# Editing a nanobody against a DUF4426 protein

A tyrosine on a helix marks this site, where aromatic side chains from helix and sheet lie among several acidic residues. It belongs to the target, a DUF4426 domain-containing protein from an unclassified Oleiphilus.

Target sequence: MNSAMIRTLTSLIFLLTTFLSVAANAEKKEVFPGPDGSDYEVHYIAFASTFLDEEVARQYQLVRSRSLGLVNISIIKVDKEGKRKAVGGSVQAEMINEIRQSQFLSFQQVIEGDAIYYLAQLQYREGDLLTFDVTVYPQGGTQPLKLRFTQNFYND

The binder, a 115-residue nanobody, started as: QLQLVESGGGLVQAGGSMRLSCAASRNVDLYLVGWHRQAPGKQRELVAKILLFLPGYADSVKGRFTISRDNTKNTVYLQMNSLKVEDTAVYYCAAYTPDSSDPYWGQGTQVTVSS

Every structure and binding outcome here was predicted by computer, not measured. Numbering runs sequentially along each chain, without an antibody scheme, and CDR1 to CDR3 are the nanobody's binding loops. Each candidate was built on the current lead, initially the starting design, and its edits were discarded unless it became the lead.

1. Leu30→Thr + Phe53→Glu changed a CDR1 leucine lying against target His43, Tyr44 and Ile45, and a CDR2 phenylalanine nestled among target Tyr60, Val110, Glu112, Tyr117 and Leu119. The pair was predicted to reduce affinity sharply. No reliable bound arrangement emerged. A negative charge beside target Glu112 may have been costly, though neither edit was tested alone.

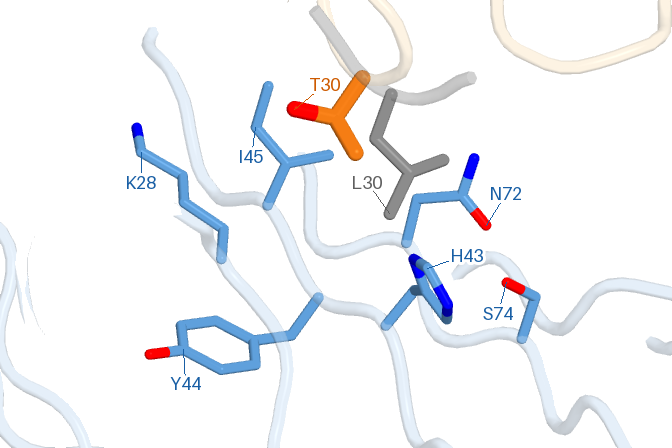
Leu30→Thr near target His43, Tyr44 and Ile45, with the old side chain gray, the new one orange and target residues blue. Dashes in these pictures mark polar contacts in a single prediction; the description keeps to bonds found in a majority of the models.

2. Asn27→Tyr + Tyr31→Arg + Phe53→Ile replaced the same phenylalanine and two CDR1 residues: Asn27 hydrogen-bonded to target His43, while Tyr31 grazed target Ala26 and Glu27. In the predictions, this set fell far short of the current lead. The nanobody could not be placed with confidence, leaving each edit's share unclear.

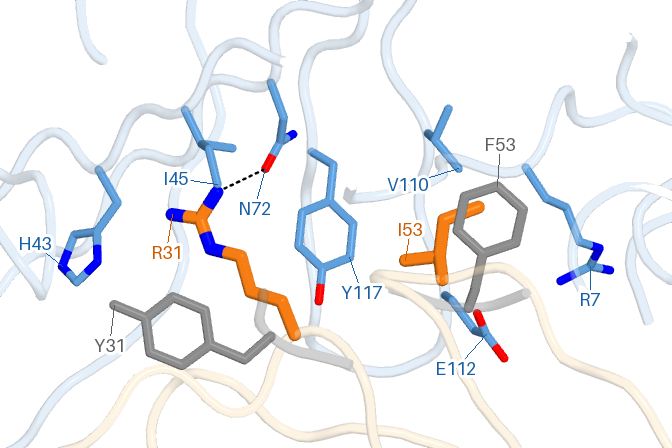
Phe53→Ile and Tyr31→Arg, with target His43, Ile45, Val110 and Tyr117.

3. Phe53→Leu changed only the ring between target Tyr60 and Tyr117. Against the current lead, this variant was predicted to bind far more weakly. Its position on the target was uncertain. Leucine is also hydrophobic, so the pocket probably needed the size or flat face of an aromatic ring.

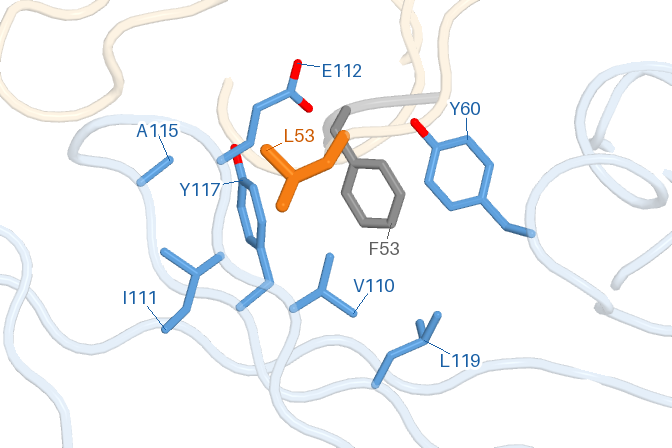
Phe53→Leu among target Tyr60, Val110, Glu112, Tyr117 and Leu119.

4. Gly56→His added a side chain where CDR2 only brushed target Asp53. With this edit, computed binding came out about equal to the current lead's. The histidine rested against target Asp53 and hydrogen-bonded to it, but that bond may merely have replaced one with water.

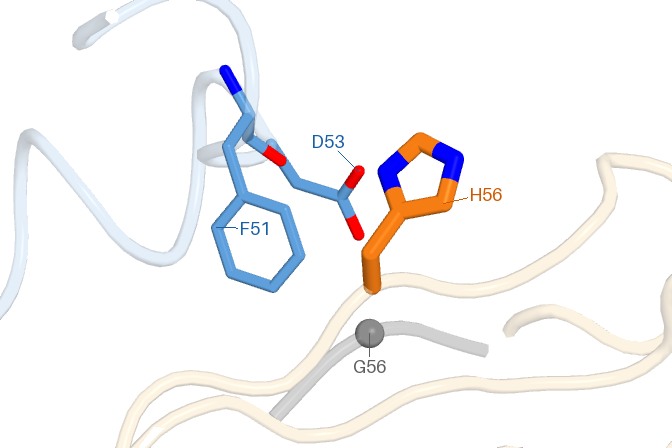
Gly56→His beside target Phe51 and Asp53.

5. Tyr31→Phe removed the hydroxyl from the CDR1 ring that skimmed target Ala26 and Glu27. The edit was expected to leave the nanobody binding about as tightly. The new ring found no lasting partner, and binder Pro98 lost contact with target Lys28, suggesting that these contacts contributed little.

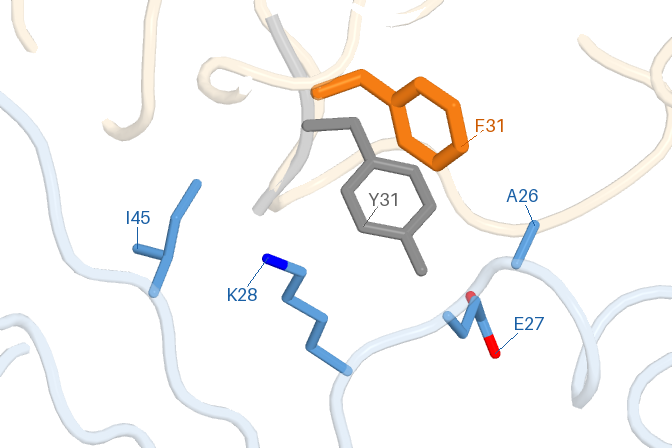
Tyr31→Phe with target Ala26, Glu27, Lys28 and Ile45.

6. Phe53→Tyr added a hydroxyl to the CDR2 ring that touched target Val110, Leu119 and their neighbors. The substitution reduced predicted affinity. No dependable complex was obtained, but a polar group may have fitted poorly in this largely hydrophobic pocket. Keeping the ring cost less than switching to leucine had.

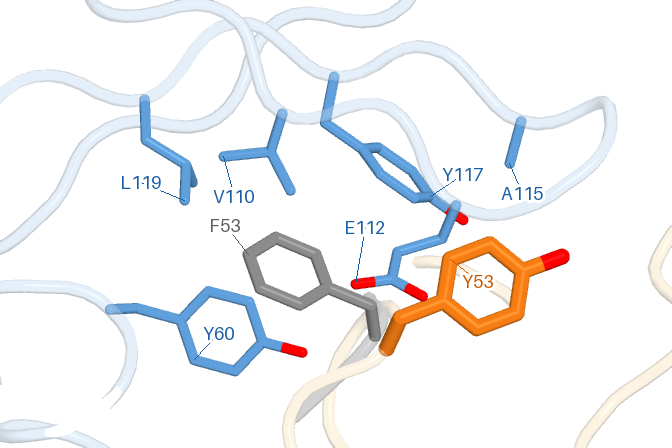
Phe53→Tyr among target Tyr60, Val110, Tyr117 and Leu119.

7. Arg26→His + Leu52→Gln + Leu54→Ile altered two loops. In CDR1, Arg26 formed a salt bridge with target Glu27. In CDR2, Leu52 touched target Ile45, Phe47, Asn72 and Tyr117, and Leu54 touched target Phe47, Leu52, Val56 and Tyr60. As modelled, the set greatly underperformed the current lead. It yielded no trustworthy placement, and lost charge, added polarity or altered branching could each have contributed.

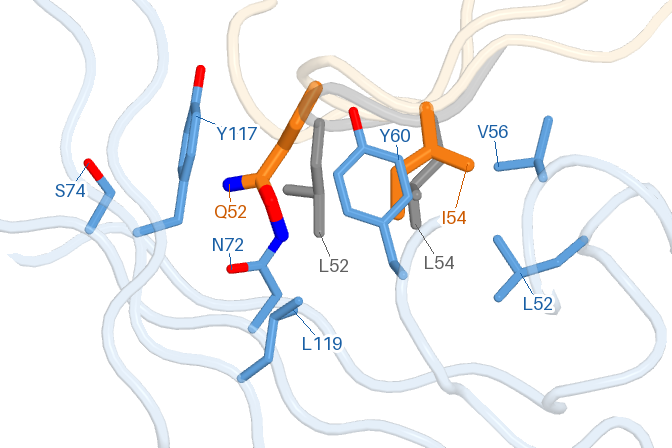
Leu54→Ile and Leu52→Gln, with target Val56, Tyr60, Asn72 and Tyr117.

8. Leu52→Asn + Phe53→Trp + Leu54→Trp rewrote the CDR2 stretch covering target Phe47, Tyr60 and Tyr117. This variant was predicted to bind more weakly than the current lead. Its contacts could not be established. Two bulky tryptophans may have crowded the site, or asparagine may have been too polar for it.

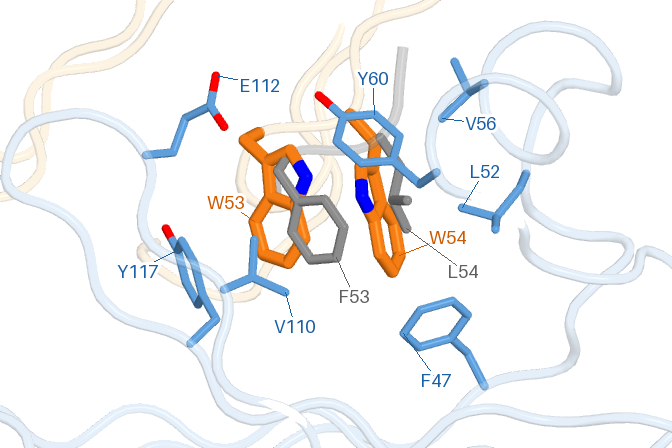
Leu54→Trp and Phe53→Trp, with target Phe47, Tyr60, Val110 and Tyr117.

9. Leu30→Val + Leu54→Phe shortened the CDR1 side chain on target His43, Tyr44 and Ile45, and enlarged the CDR2 one beside target Phe47 and Tyr60. Predicted binding came out stronger, and this candidate became the current lead. Val30 kept only target Ile45, while Phe54 gave up target Phe47 and reached Leu62 and Leu119. The ring plausibly filled that hydrophobic patch better, although the edits were not separated.

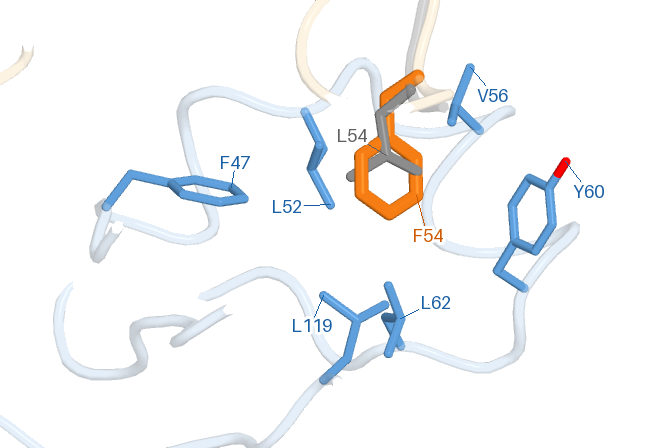
Leu54→Phe among target Leu52, Val56, Tyr60, Leu62 and Leu119.

10. Asp29→Leu + Val30→Gln + Tyr96→Ser involved CDR1 and CDR3. In the current lead, Asp29 grazed target Ser74, Val30 touched target Ile45, and Tyr96 had no consistent target contact. The edits were expected to leave the nanobody binding more tightly, and all were carried forward. Leu29 lay against target His43, while Gln30 touched target Glu27 and Lys28 and hydrogen-bonded to the Glu27 backbone. Ser96 stayed unengaged, but binder Asp99 gained a hydrogen bond to target Gln151. Any of these new contacts might have helped.

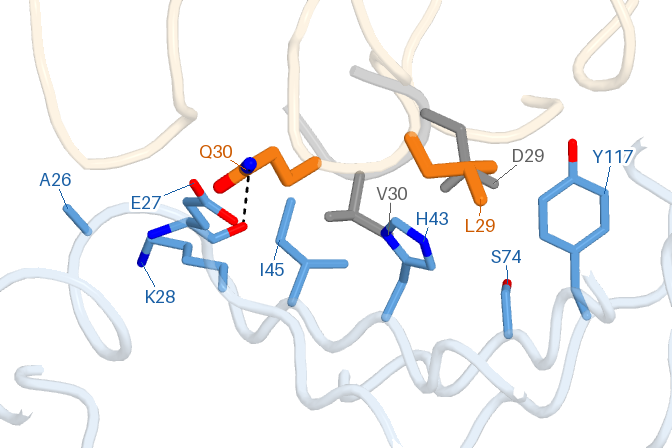
Val30→Gln and Asp29→Leu, with target Glu27, Lys28, His43 and Ile45.

11. Leu32→Met + Lys49→Arg + Leu51→Trp replaced leucines from CDR1 and CDR2 that shared target Phe51, and a CDR2 lysine paired with target Asp53. The substitutions greatly reduced predicted affinity. Arg49 kept the salt bridge and Trp51 added target Ile45, but Met32 lost its hold. Binder Leu52, Pro98 and Asp99 also lost their respective interactions with target Tyr117, Ile45 and Gln151, perhaps because tryptophan displaced its neighbors.

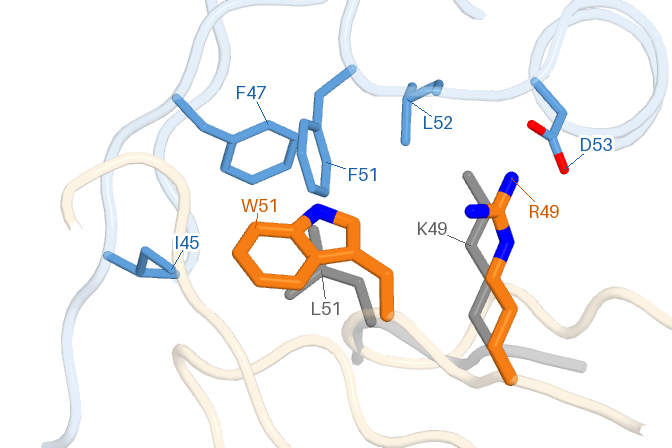
Leu51→Trp and Lys49→Arg, with target Ile45, Phe47, Phe51 and Asp53.

12. Leu32→Trp + Phe53→Asn changed the CDR1 leucine on target Phe51 and the CDR2 ring beside target Tyr60 and Val110. The pair's computed standing was far below the current lead's. Trp32 touched target Phe51 and Leu52, while Asn53 made a hydrogen bond to target Glu112 and a backbone one with Tyr60. However, packing against target Tyr60 and Val110 disappeared, as did hydrogen bonds from binder Gln30 and Asn71. The new polar contacts apparently could not make up for these losses.

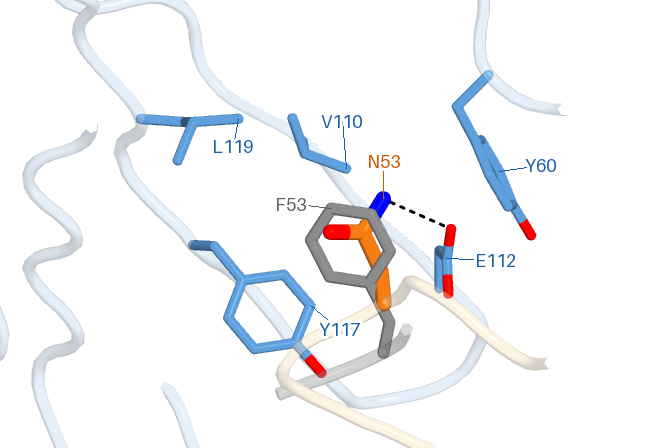
Phe53→Asn among target Tyr60, Val110, Glu112 and Tyr117.

13. Pro55→Ala replaced a CDR2 proline that scarcely reached target Val56. The variant was predicted to bind more tightly than the current lead and took its place. Ala55 formed a backbone hydrogen bond with target Tyr60, plausibly because alanine has the amide hydrogen that proline lacks. Binder Leu51 and Phe53 gained contact with target Leu52 and Leu119 respectively, and binder Asn27 bonded to the target's Glu27 backbone, though binder Phe54 left target Val56.

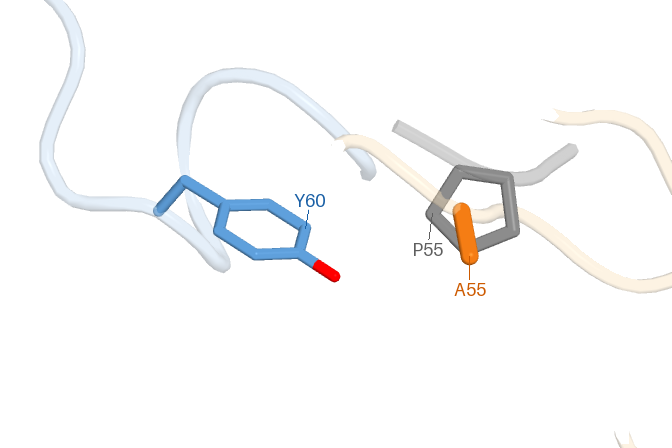
Pro55→Ala beside target Tyr60.

14. Arg26→Thr + Asn27→His + Asp99→Thr changed polar residues in CDR1 and CDR3. Arg26 lay against target Glu27, Asn27 hydrogen-bonded to target Glu27 and His43, and Asp99 bonded to target Lys28 and Gln151. Modelled binding came out far weaker than the current lead's. His27 found hydrogen bonds to target Glu41 and Arg84, but both threonines made only glancing contact. Losing the established bonds, including the salt bridge to target Lys28, probably outweighed the gains.

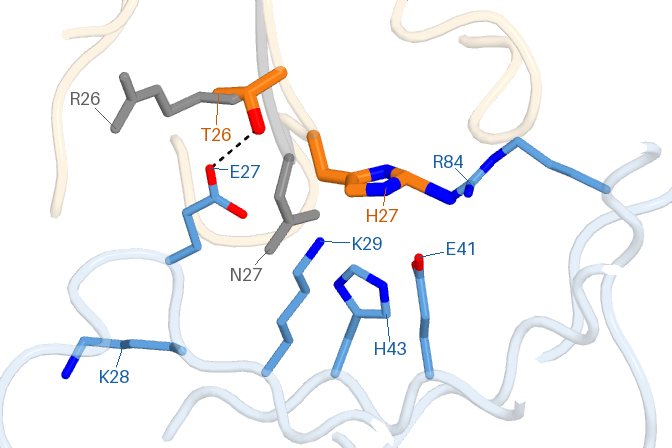
Asn27→His and Arg26→Thr, with target Glu27, Glu41, His43 and Arg84.

15. Ala55→Gly removed the methyl group from the CDR2 residue bonded to target Tyr60. The edit was expected to leave the nanobody binding less tightly. That backbone bond vanished, as did binder Leu51's contact with target Leu52, although binder Phe54 regained target Val56. Glycine also has an amide hydrogen, so its flexibility may have kept the loop from holding the bonding geometry.

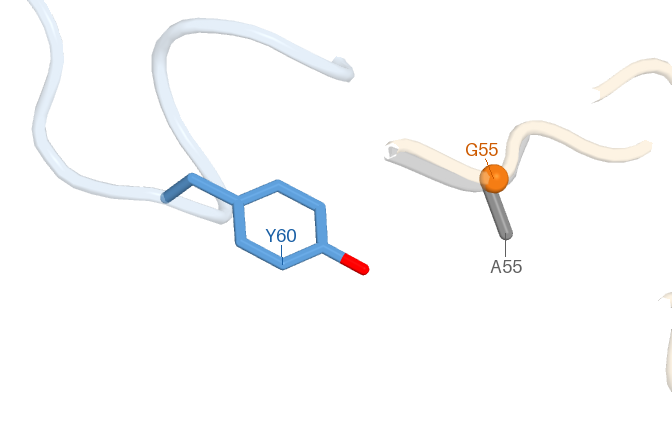
Ala55→Gly beside target Tyr60.

The best design was candidate 13, predicted to bind far better than the start. It carried Asp29→Leu + Leu30→Gln + Leu54→Phe + Pro55→Ala + Tyr96→Ser.

Final sequence: QLQLVESGGGLVQAGGSMRLSCAASRNVLQYLVGWHRQAPGKQRELVAKILLFFAGYADSVKGRFTISRDNTKNTVYLQMNSLKVEDTAVYYCAASTPDSSDPYWGQGTQVTVSS

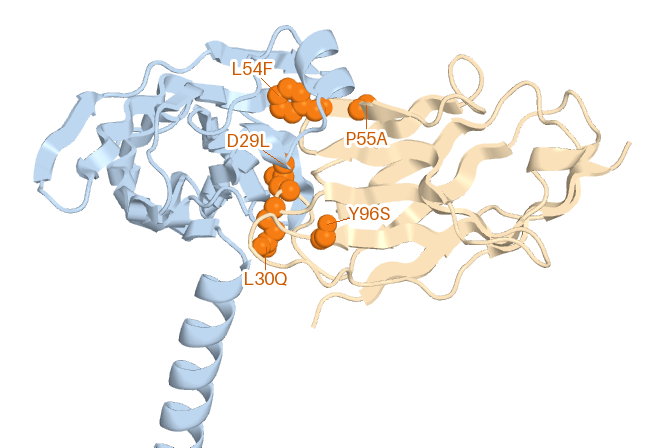
The final complex, with the target pale blue, the binder pale orange and side chains that differ from the start as orange spheres.

For this target, the predictions favor a hydrophobic CDR2. Binder Leu51 and Leu52 covered target Phe47, while binder Phe53 and Phe54 shared target Tyr60 and Leu119. The clearest preferences, from single edits, were phenylalanine over leucine or tyrosine at binder position 53, and alanine over proline or glycine at 55.

Around that core, they favor leucines at binder positions 29 and 32, hydrogen-bonding amides at 27 and 30, and charge pairs from binder Lys49 and Asp99 to target Asp53 and Lys28, although this evidence came from combined edits. Binder positions 31 and 56 each tolerated the one change tried. The predictions argue against polar replacements at binder positions 52 and 53 and against combinations that put tryptophan into the core, even when these add new contacts.